Designing an antibody against a HalOD1 domain protein

The target is a HalOD1 output domain-containing protein from the Haloferacaceae, a family of salt-loving archaea.

Target sequence: MKRAQPDGISDSATASSGTTFDFDPGRETIVVDVVEAVSAIAGVEAQQFEPRLYEAIDPDALTRLIQSGGDGVSVSFELGEYQVTVRGRGEIEVADL

The binder is an antibody Fv with a heavy chain (HC) and a light chain (LC).

Starting design: VH: QVQLQESGPGLVAPSQSLSITCTVSGFSLTSYGVNWVRQPPGKGLEWLGMIWSDGDTAYNSALKSRLSISKDNSKSQVFLKMNSLHTDDTARYYCARDNFGRFDYWGQGTTLTVSS VL: DIVLTQSPASLSASVGETVTITCRASGNVQMLLAWYQQKQGKSPQLLVYYGDRLADGVPSRFSGSGSGTQYSLKINSLQPDDFGSYYCQHSGRLPFTFGGGTKLEIK

Backbone model:
Amino acid sequence: MKRAQPDGISDSATASSGTTFDFDPGRETIVVDVVEAVSAIAGVEAQQFEPRLYEAIDPDALTRLIQSGGDGVSVSFELGEYQVTVRGRGEIEVADL
Amino acid sequence: QVQLQESGPGLVAPSQSLSITCTVSGFSLTSYGVNWVRQPPGKGLEWLGMIWSDGDTAYNSALKSRLSISKDNSKSQVFLKMNSLHTDDTARYYCARDNFGRFDYWGQGTTLTVSS
Amino acid sequence: DIVLTQSPASLSASVGETVTITCRASGNVQMLLAWYQQKQGKSPQLLVYYGDRLADGVPSRFSGSGSGTQYSLKINSLQPDDFGSYYCQHSGRLPFTFGGGTKLEIK
């Protein structure tokens, strides 16, 4: 079972088993960065993941929160078959649901 | 090798309905969505709507009440239906493959003329 | 609905010149903005997506830039084959919309 990868049992934020991607939270590219991170995990350019980000989370709200929050802010939501976590310190994590 | 091709009636009377078929090859409709776009003579491009790989649809706000998009995955076909045609619906109609909101392959388009 | 306003609506230029076409959105499209070229009598072709990414096979003399509500397409060293119409399109929310187009004519 993968519940132990990583084995962090803290308050949730450290129990992730997903793949992380860096991004620049000061740029207005957060939405593109999320789409690209999920696409990289979905893994098949010929079978493009069809993210409906605007159905999963308000893109404007996500951008404003990440840009205005400190390094400790974190937003999690489901997109397709994945859980996506965007962190104010410039990290996007994509994990299987 | 990715190809899309539209086929339709060419000429239709006002108040009738339009049905245009987009036949695709080189990709699966279970992996990619398809957009519909029209262009009146001498004018710009107008997005009509789309169907996603899972069969959900979205439509142009102004045309939503008259439009229906559907597909048959096994036949590699996407269908555009438009009811209550007006002469203003005269245009070239395109289908285009959706790739994360960008339209990377287009058909050649088919012309619809709405005239008495 | 987001309105995309292209400027200029038309322009004339000579082979070898550099031109810039702009696209202004009425709301933030989050870099989910594409540019298309349509040559006379042909279907549109994707040039740029995500604001500044070149589509496969597009010459590097084309470039996109911008963010938020303001975007540009730049064409360096115009070639005879570059004359035609250019459209921006967003996918930042539903419905998707196109700009009104820019017609680029040979001077």

The site spans helical residues, including Val31, Val32, Glu36, Ser39, Tyr54 and Asp60, and loops around Thr29 and from Gln48 to Arg52. Numbering is sequential along each chain. Binder residues are marked HC or LC, and unmarked residues are the target's. All structures and binding effects here are computed, not measured in a laboratory.

1. What happens on changing HC phenylalanine 100 to glutamine? This CDR-H3 ring rests against Val35, Ser39 and Glu50. Result: the mutation is expected to help, and this variant becomes the best design so far. HC Gln100 hydrogen-bonds to Ser39, suggesting that this partly polar patch suits an amide better than a ring.

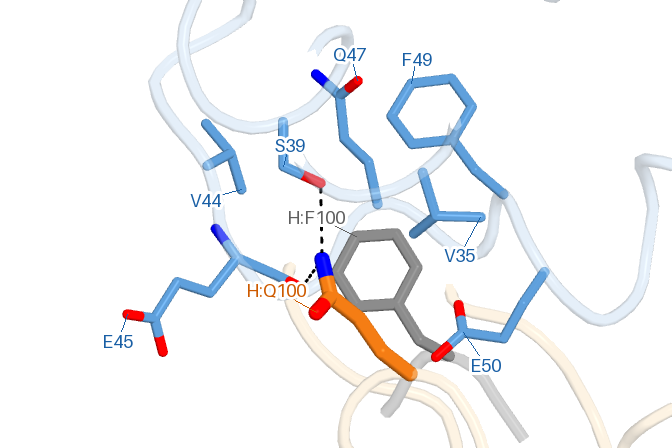
HC phenylalanine 100 to glutamine near Val35, Ser39 and Glu50, with the old side chain gray, the new one orange and target residues blue. These views use one predicted model apiece and draw its polar contacts as dashes; some don't hold up in repeat predictions, and the text doesn't count them.

2. What is the effect of LC methionine 31 to glycine? The methionine, in CDR-L1, lies against Thr29. Result: this is expected to hurt, so the methionine stays. Glycine only grazes Val32, and LC Ser67 loses Glu28. The side chain probably supports this edge of the interface.

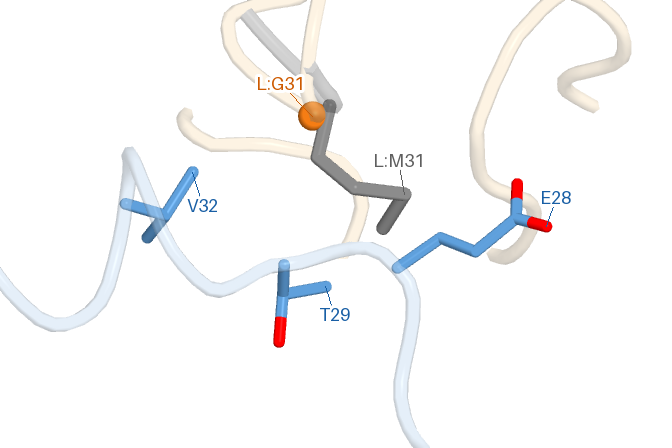
LC methionine 31 to glycine near Glu28, Thr29 and Val32.

3. How does HC glycine 33 to serine fare? This CDR-H1 glycine has no consistent target contact. Result: serine is expected to help and is carried forward. It merely brushes Gln48, but HC Trp52 now hydrogen-bonds to that residue's backbone and HC Asp98 packs against it. The benefit may be indirect, and it comes despite LC Arg93 losing its salt bridge to Asp60.

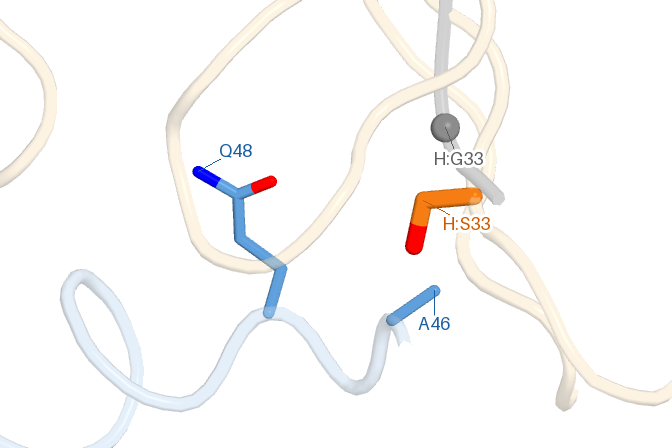
HC glycine 33 to serine near Ala46 and Gln48.

4. With HC Ser33 in place, what does LC methionine 31 to glycine do? The methionine now lightly touches Glu28, Thr29 and Val32. Result: again the mutation is expected to hurt and is dropped. Only a faint Val32 contact remains, and LC Phe96 loses Gln48. Glycine may leave the loop too flexible.

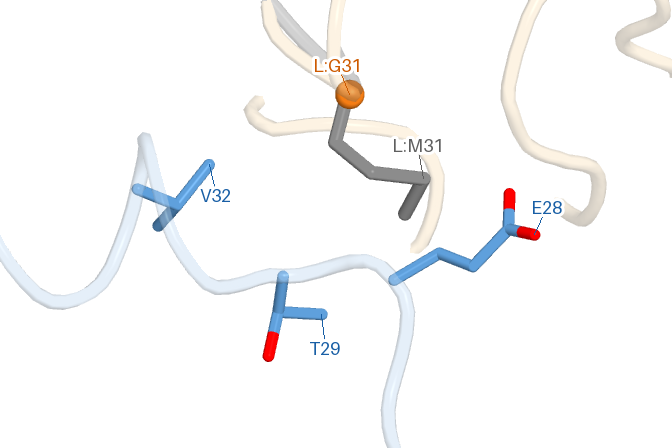
LC methionine 31 to glycine beside Glu28, Thr29 and Val32.

5. What follows from HC serine 33 to phenylalanine plus HC aspartate 54 to phenylalanine? The serine brushes Gln48, and the CDR-H2 aspartate forms a salt bridge with Arg52. Result: the pair is expected to hurt greatly and is discarded. No reliable binding position emerges. Crowding or the loss of a charge pair could be responsible.

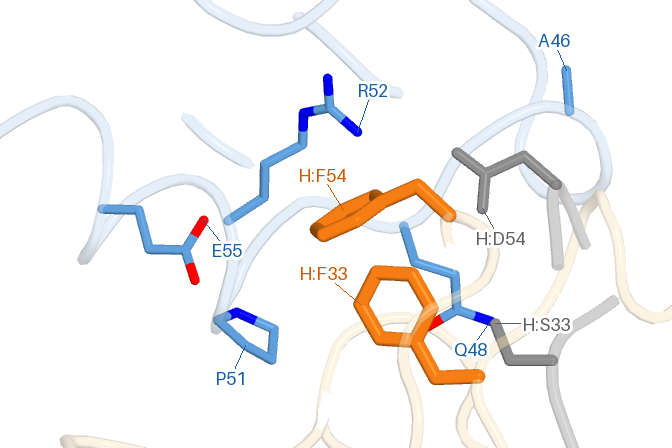
HC serine 33 and HC aspartate 54, each to phenylalanine, near Gln48, Pro51 and Arg52.

6. What about LC glycine 92 to asparagine? This CDR-L3 glycine sits lightly against Glu50, Pro51 and Tyr54. Result: little difference is expected, and the glycine stays. LC Asn92 packs against Pro59, and the binder shifts so that HC Ser33 and HC Trp52 engage Glu50 while contacts with Gln48 disappear. Gains and losses seem to cancel.

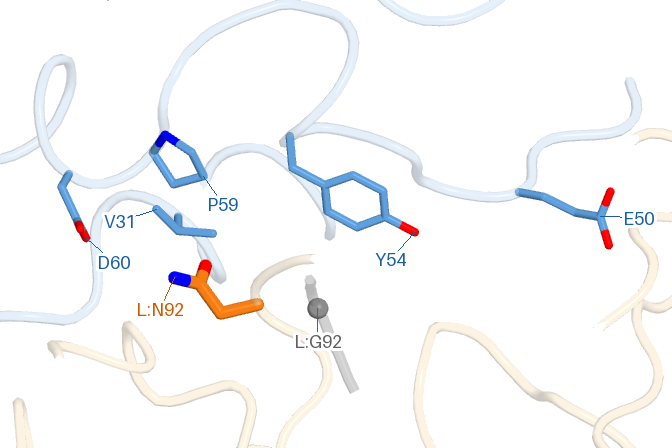
LC glycine 92 to asparagine near Glu50, Tyr54 and Pro59.

7. How do HC tyrosine 32 to tryptophan and HC serine 53 to glycine act together? The tyrosine hydrogen-bonds to Glu45 and packs against Ala46, while the serine grazes Gln47. Result: they are expected to hurt, and neither is kept. The binder moves, and HC Gly53 makes a backbone hydrogen bond to Glu50, but HC Trp32 touches the target only faintly. HC Asp56 also approaches Glu55, which may add repulsion.

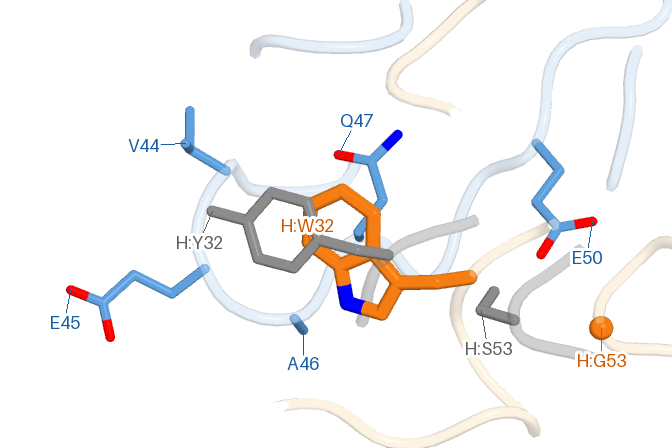
HC tyrosine 32 to tryptophan and HC serine 53 to glycine near Glu45, Ala46, Gln47 and Glu50.

8. What comes of LC asparagine 28 to phenylalanine with LC arginine 53 to serine? The asparagine skims Tyr54 and Asp60, and the CDR-L2 arginine pairs with Glu36. Result: this variant is expected to hurt considerably and is set aside. The ring lies against Asp60, while the serine finds no lasting partner. The lost salt bridge is a plausible cause, though neither mutation is tested alone.

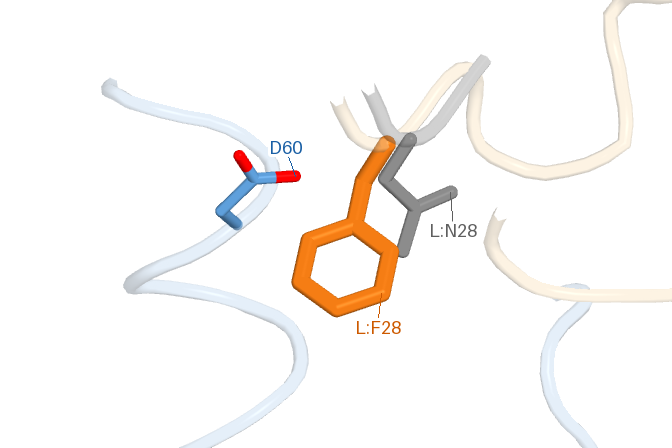
LC asparagine 28 to phenylalanine near Asp60.

9. What does HC aspartate 54 to tryptophan do? The aspartate is salt-bridged to Arg52. Result: the mutation is expected to hurt badly, so aspartate remains. HC Trp54 packs against Pro51, but the binder shifts, and HC Trp52 and HC Asp56 also let go of Arg52. As both aromatic replacements here belong to poor variants, the negative charge probably matters.

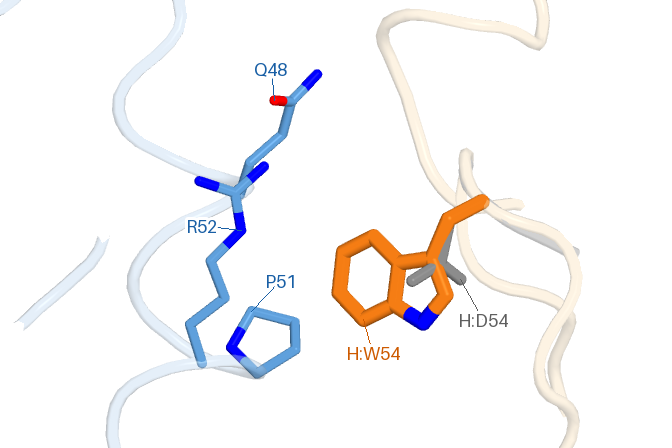
HC aspartate 54 to tryptophan near Gln48, Pro51 and Arg52, with the old binder overlaid on the new pose.

10. How does LC glycine 92 to aspartate compare? The glycine is still just in reach of Glu50, Pro51 and Tyr54. Result: aspartate is expected to hurt severely and is not adopted. The complex cannot be modelled with confidence. Since the similarly sized asparagine is tolerated, repulsion from Glu50 is a likelier cause than bulk.

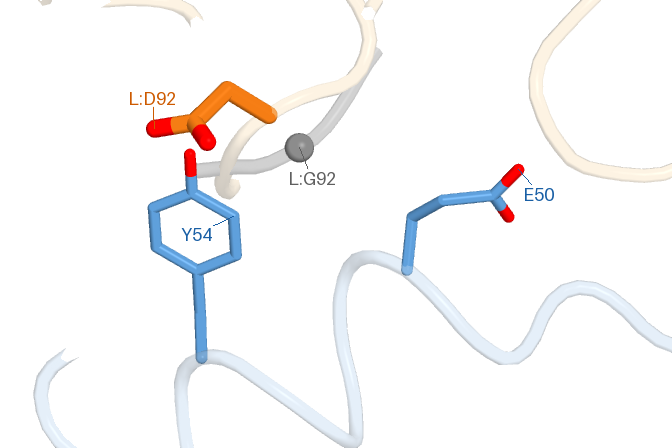
LC glycine 92 to aspartate near Glu50 and Tyr54, with the variant overlaid on the earlier pose.

11. What happens with HC glycine 101 to lysine and LC leucine 32 to lysine? The glycine's backbone hydrogen-bonds to Gln48, and the leucine packs against Val31, Glu50 and Tyr54. Result: together they are expected to hurt greatly, and both are dropped. No dependable pose is found. Although the target is acidic, these spots may be too tight or too nonpolar for lysine.

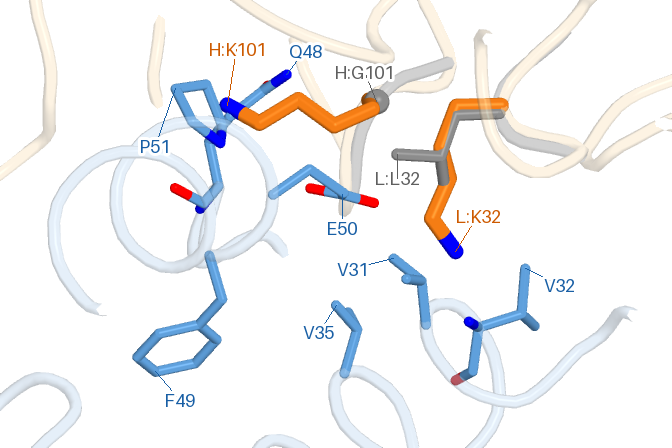
HC glycine 101 and LC leucine 32, each to lysine, near Val31, Gln48 and Glu50, with the variant overlaid on the earlier pose.

12. What is the effect of HC asparagine 99 to isoleucine? This CDR-H3 residue rests against Ala46. Result: isoleucine is expected to hurt and is left behind. It holds no stable contact, and as the binder shifts, LC Tyr50 loses a hydrogen bond to Glu50. A branched, nonpolar side chain may fit this loop poorly.

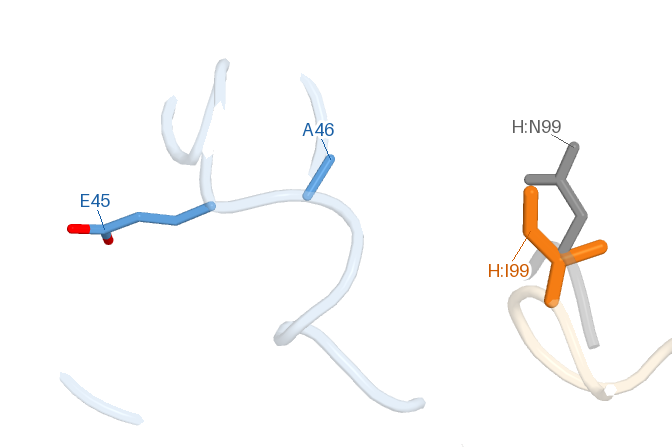
HC asparagine 99 to isoleucine near Glu45 and Ala46.

13. And HC asparagine 99 to aspartate? The starting point is the same contact with Ala46. Result: this is expected to hurt a great deal, so asparagine stays. The binder cannot be placed reliably. The shape hardly changes, which points to a clash of charges, perhaps with Glu45.

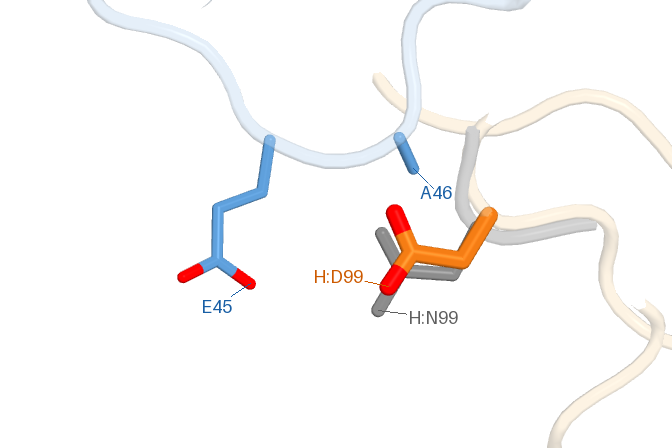
HC asparagine 99 to aspartate near Glu45 and Ala46, with the variant overlaid on the earlier pose.

14. How do LC glutamine 30 to histidine and LC leucine 94 to proline fare? The glutamine packs against Val31 and Pro59 and hydrogen-bonds to Asp60 and Thr63, while the leucine touches Pro51. Result: the pair is expected to help, giving a new best design so far. LC His30 keeps those contacts and also packs against Asp60, and LC Pro94 meets Tyr54. The binder shifts, trading Gln48 contacts for Glu50 contacts through HC Ser33 and HC Trp52. A similar trade brings no gain in variant 6, so the new packing may matter, but neither mutation can be credited alone.

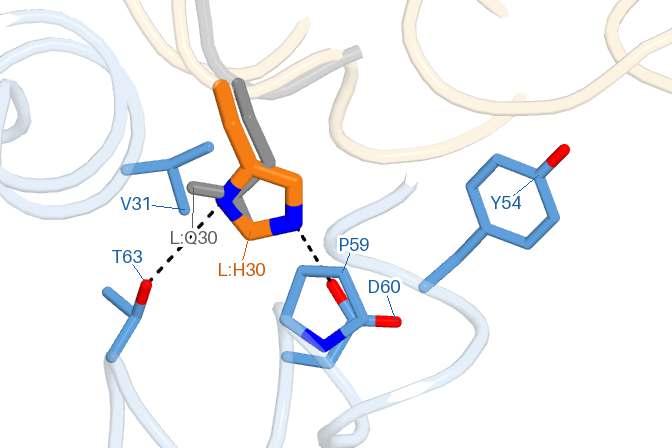
LC glutamine 30 to histidine near Val31, Pro59, Asp60 and Thr63.

15. What follows from LC aspartate 52 to glutamate with LC proline 94 to lysine? The aspartate just reaches Arg27, and the proline lies against Tyr54. Result: the combination is expected to hurt and is not kept. LC Glu52 gains a salt bridge to Arg27, but LC Lys94 has no regular partner and HC Gln100 loses Pro51. The lost packing may outweigh the new charge pair.

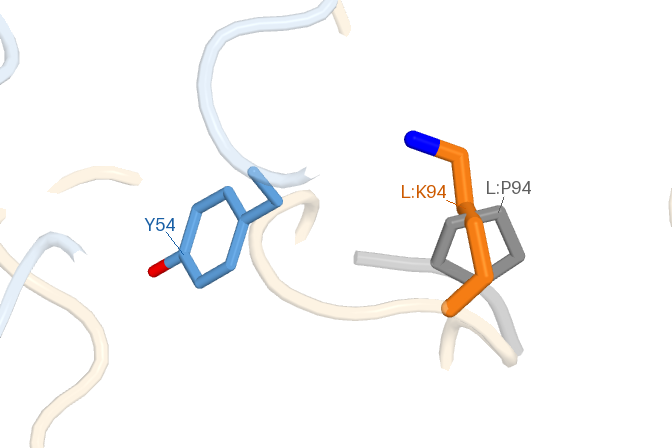
LC proline 94 to lysine near Tyr54.

16. What about HC serine 53 to alanine plus LC tyrosine 50 to proline? The serine now hydrogen-bonds to Glu50, and the tyrosine covers Val32 and Glu36. Result: these are expected to hurt substantially, and both are discarded. Alanine loses Glu50, proline reaches only Val32, and the shifted binder also gives up the Glu50 contacts of HC Ser33 and HC Trp52. Either the missing hydroxyl or the missing ring could be the cause.

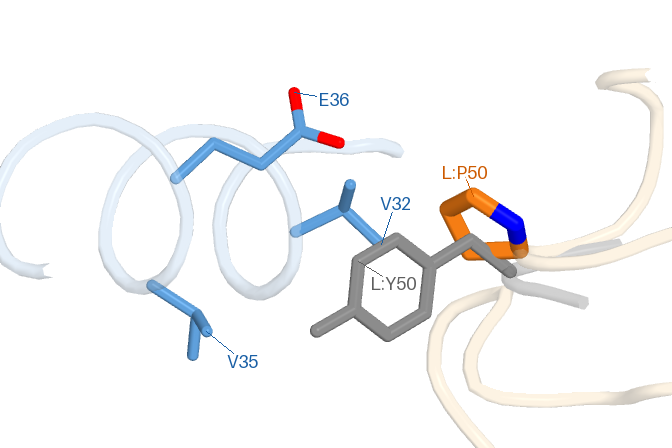
LC tyrosine 50 to proline near Val32, Val35 and Glu36.

17. What does LC histidine 30 to asparagine do? The histidine contacts Val31, Pro59, Asp60 and Thr63. Result: asparagine is expected to hurt markedly, so histidine stays. It keeps Val31 and hydrogen-bonds to Tyr54, but loses the other three partners, and the heavy chain's hold on Glu50 loosens as the binder moves. It is probably too short to span what glutamine and histidine both reach.

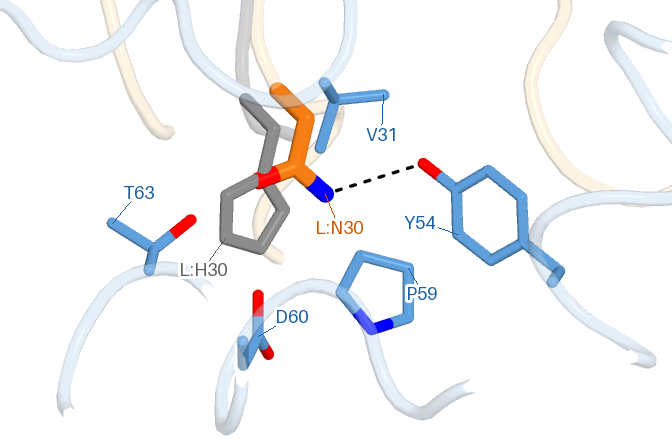
LC histidine 30 to asparagine near Val31, Tyr54, Pro59, Asp60 and Thr63.

18. How do HC glutamine 100 to tyrosine and LC leucine 32 to phenylalanine combine? The glutamine hydrogen-bonds to Ser39 and the Phe49 backbone and packs against Pro51, while the leucine touches Val31. Result: this variant is expected to hurt greatly and is dropped. LC Phe32 adds contacts with Val32 and Val35, but HC Tyr100 loses the Ser39 bond. That loss would agree with variant 1, though crowding by either ring may contribute.

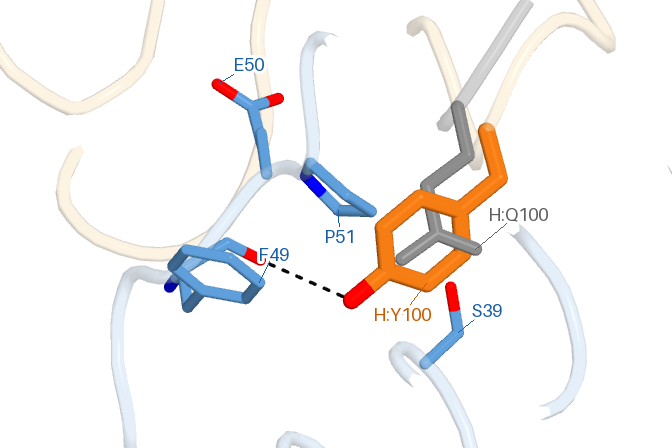
HC glutamine 100 to tyrosine near Ser39, Phe49, Glu50 and Pro51.

The best design overall is variant 14, carrying HC Ser33, HC Gln100, LC His30 and LC Pro94. It is predicted to bind far better than the starting design, with a confidently modelled interface.

Final design: VH: QVQLQESGPGLVAPSQSLSITCTVSGFSLTSYSVNWVRQPPGKGLEWLGMIWSDGDTAYNSALKSRLSISKDNSKSQVFLKMNSLHTDDTARYYCARDNQGRFDYWGQGTTLTVSS VL: DIVLTQSPASLSASVGETVTITCRASGNVHMLLAWYQQKQGKSPQLLVYYGDRLADGVPSRFSGSGSGTQYSLKINSLQPDDFGSYYCQHSGRPPFTFGGGTKLEIK

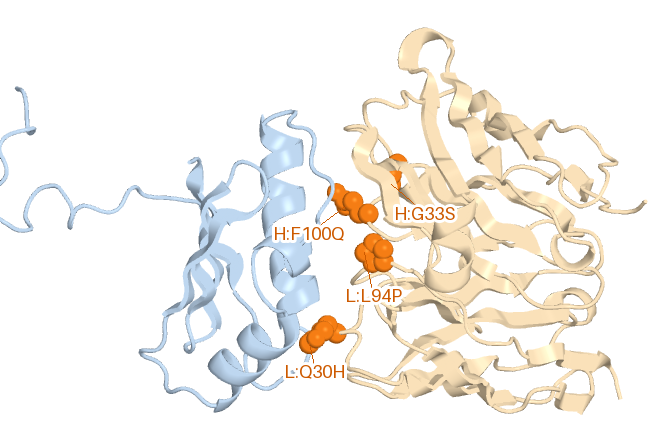
The final complex, with the target pale blue, the binder pale orange and side chains that differ from the start as orange spheres.

What does this target want from a binder? On the heavy chain, the predictions favor glutamine at HC 100 for Ser39 and the Phe49 backbone, small hydroxyl side chains at HC 33 and HC 53 for Glu50, and HC Trp52 with aspartates at HC 54 and HC 56 around Arg52. On the light chain, they favor a polar residue at LC 30 long enough to reach Asp60 and Thr63, as histidine is. The best design also packs LC Met31, LC Leu32 and LC Tyr50 against Thr29, Val31 and Val32, pairs LC Arg53 with Glu36, and sets LC Arg93 and LC Pro94 against Tyr54.

The predictions argue against aspartate at LC 92 or HC 99, isoleucine at HC 99, glycine at LC 31, asparagine at LC 30 and aromatic rings at HC 54. With less certainty, because those mutations come in pairs, they also discourage lysines or larger rings elsewhere in the interface.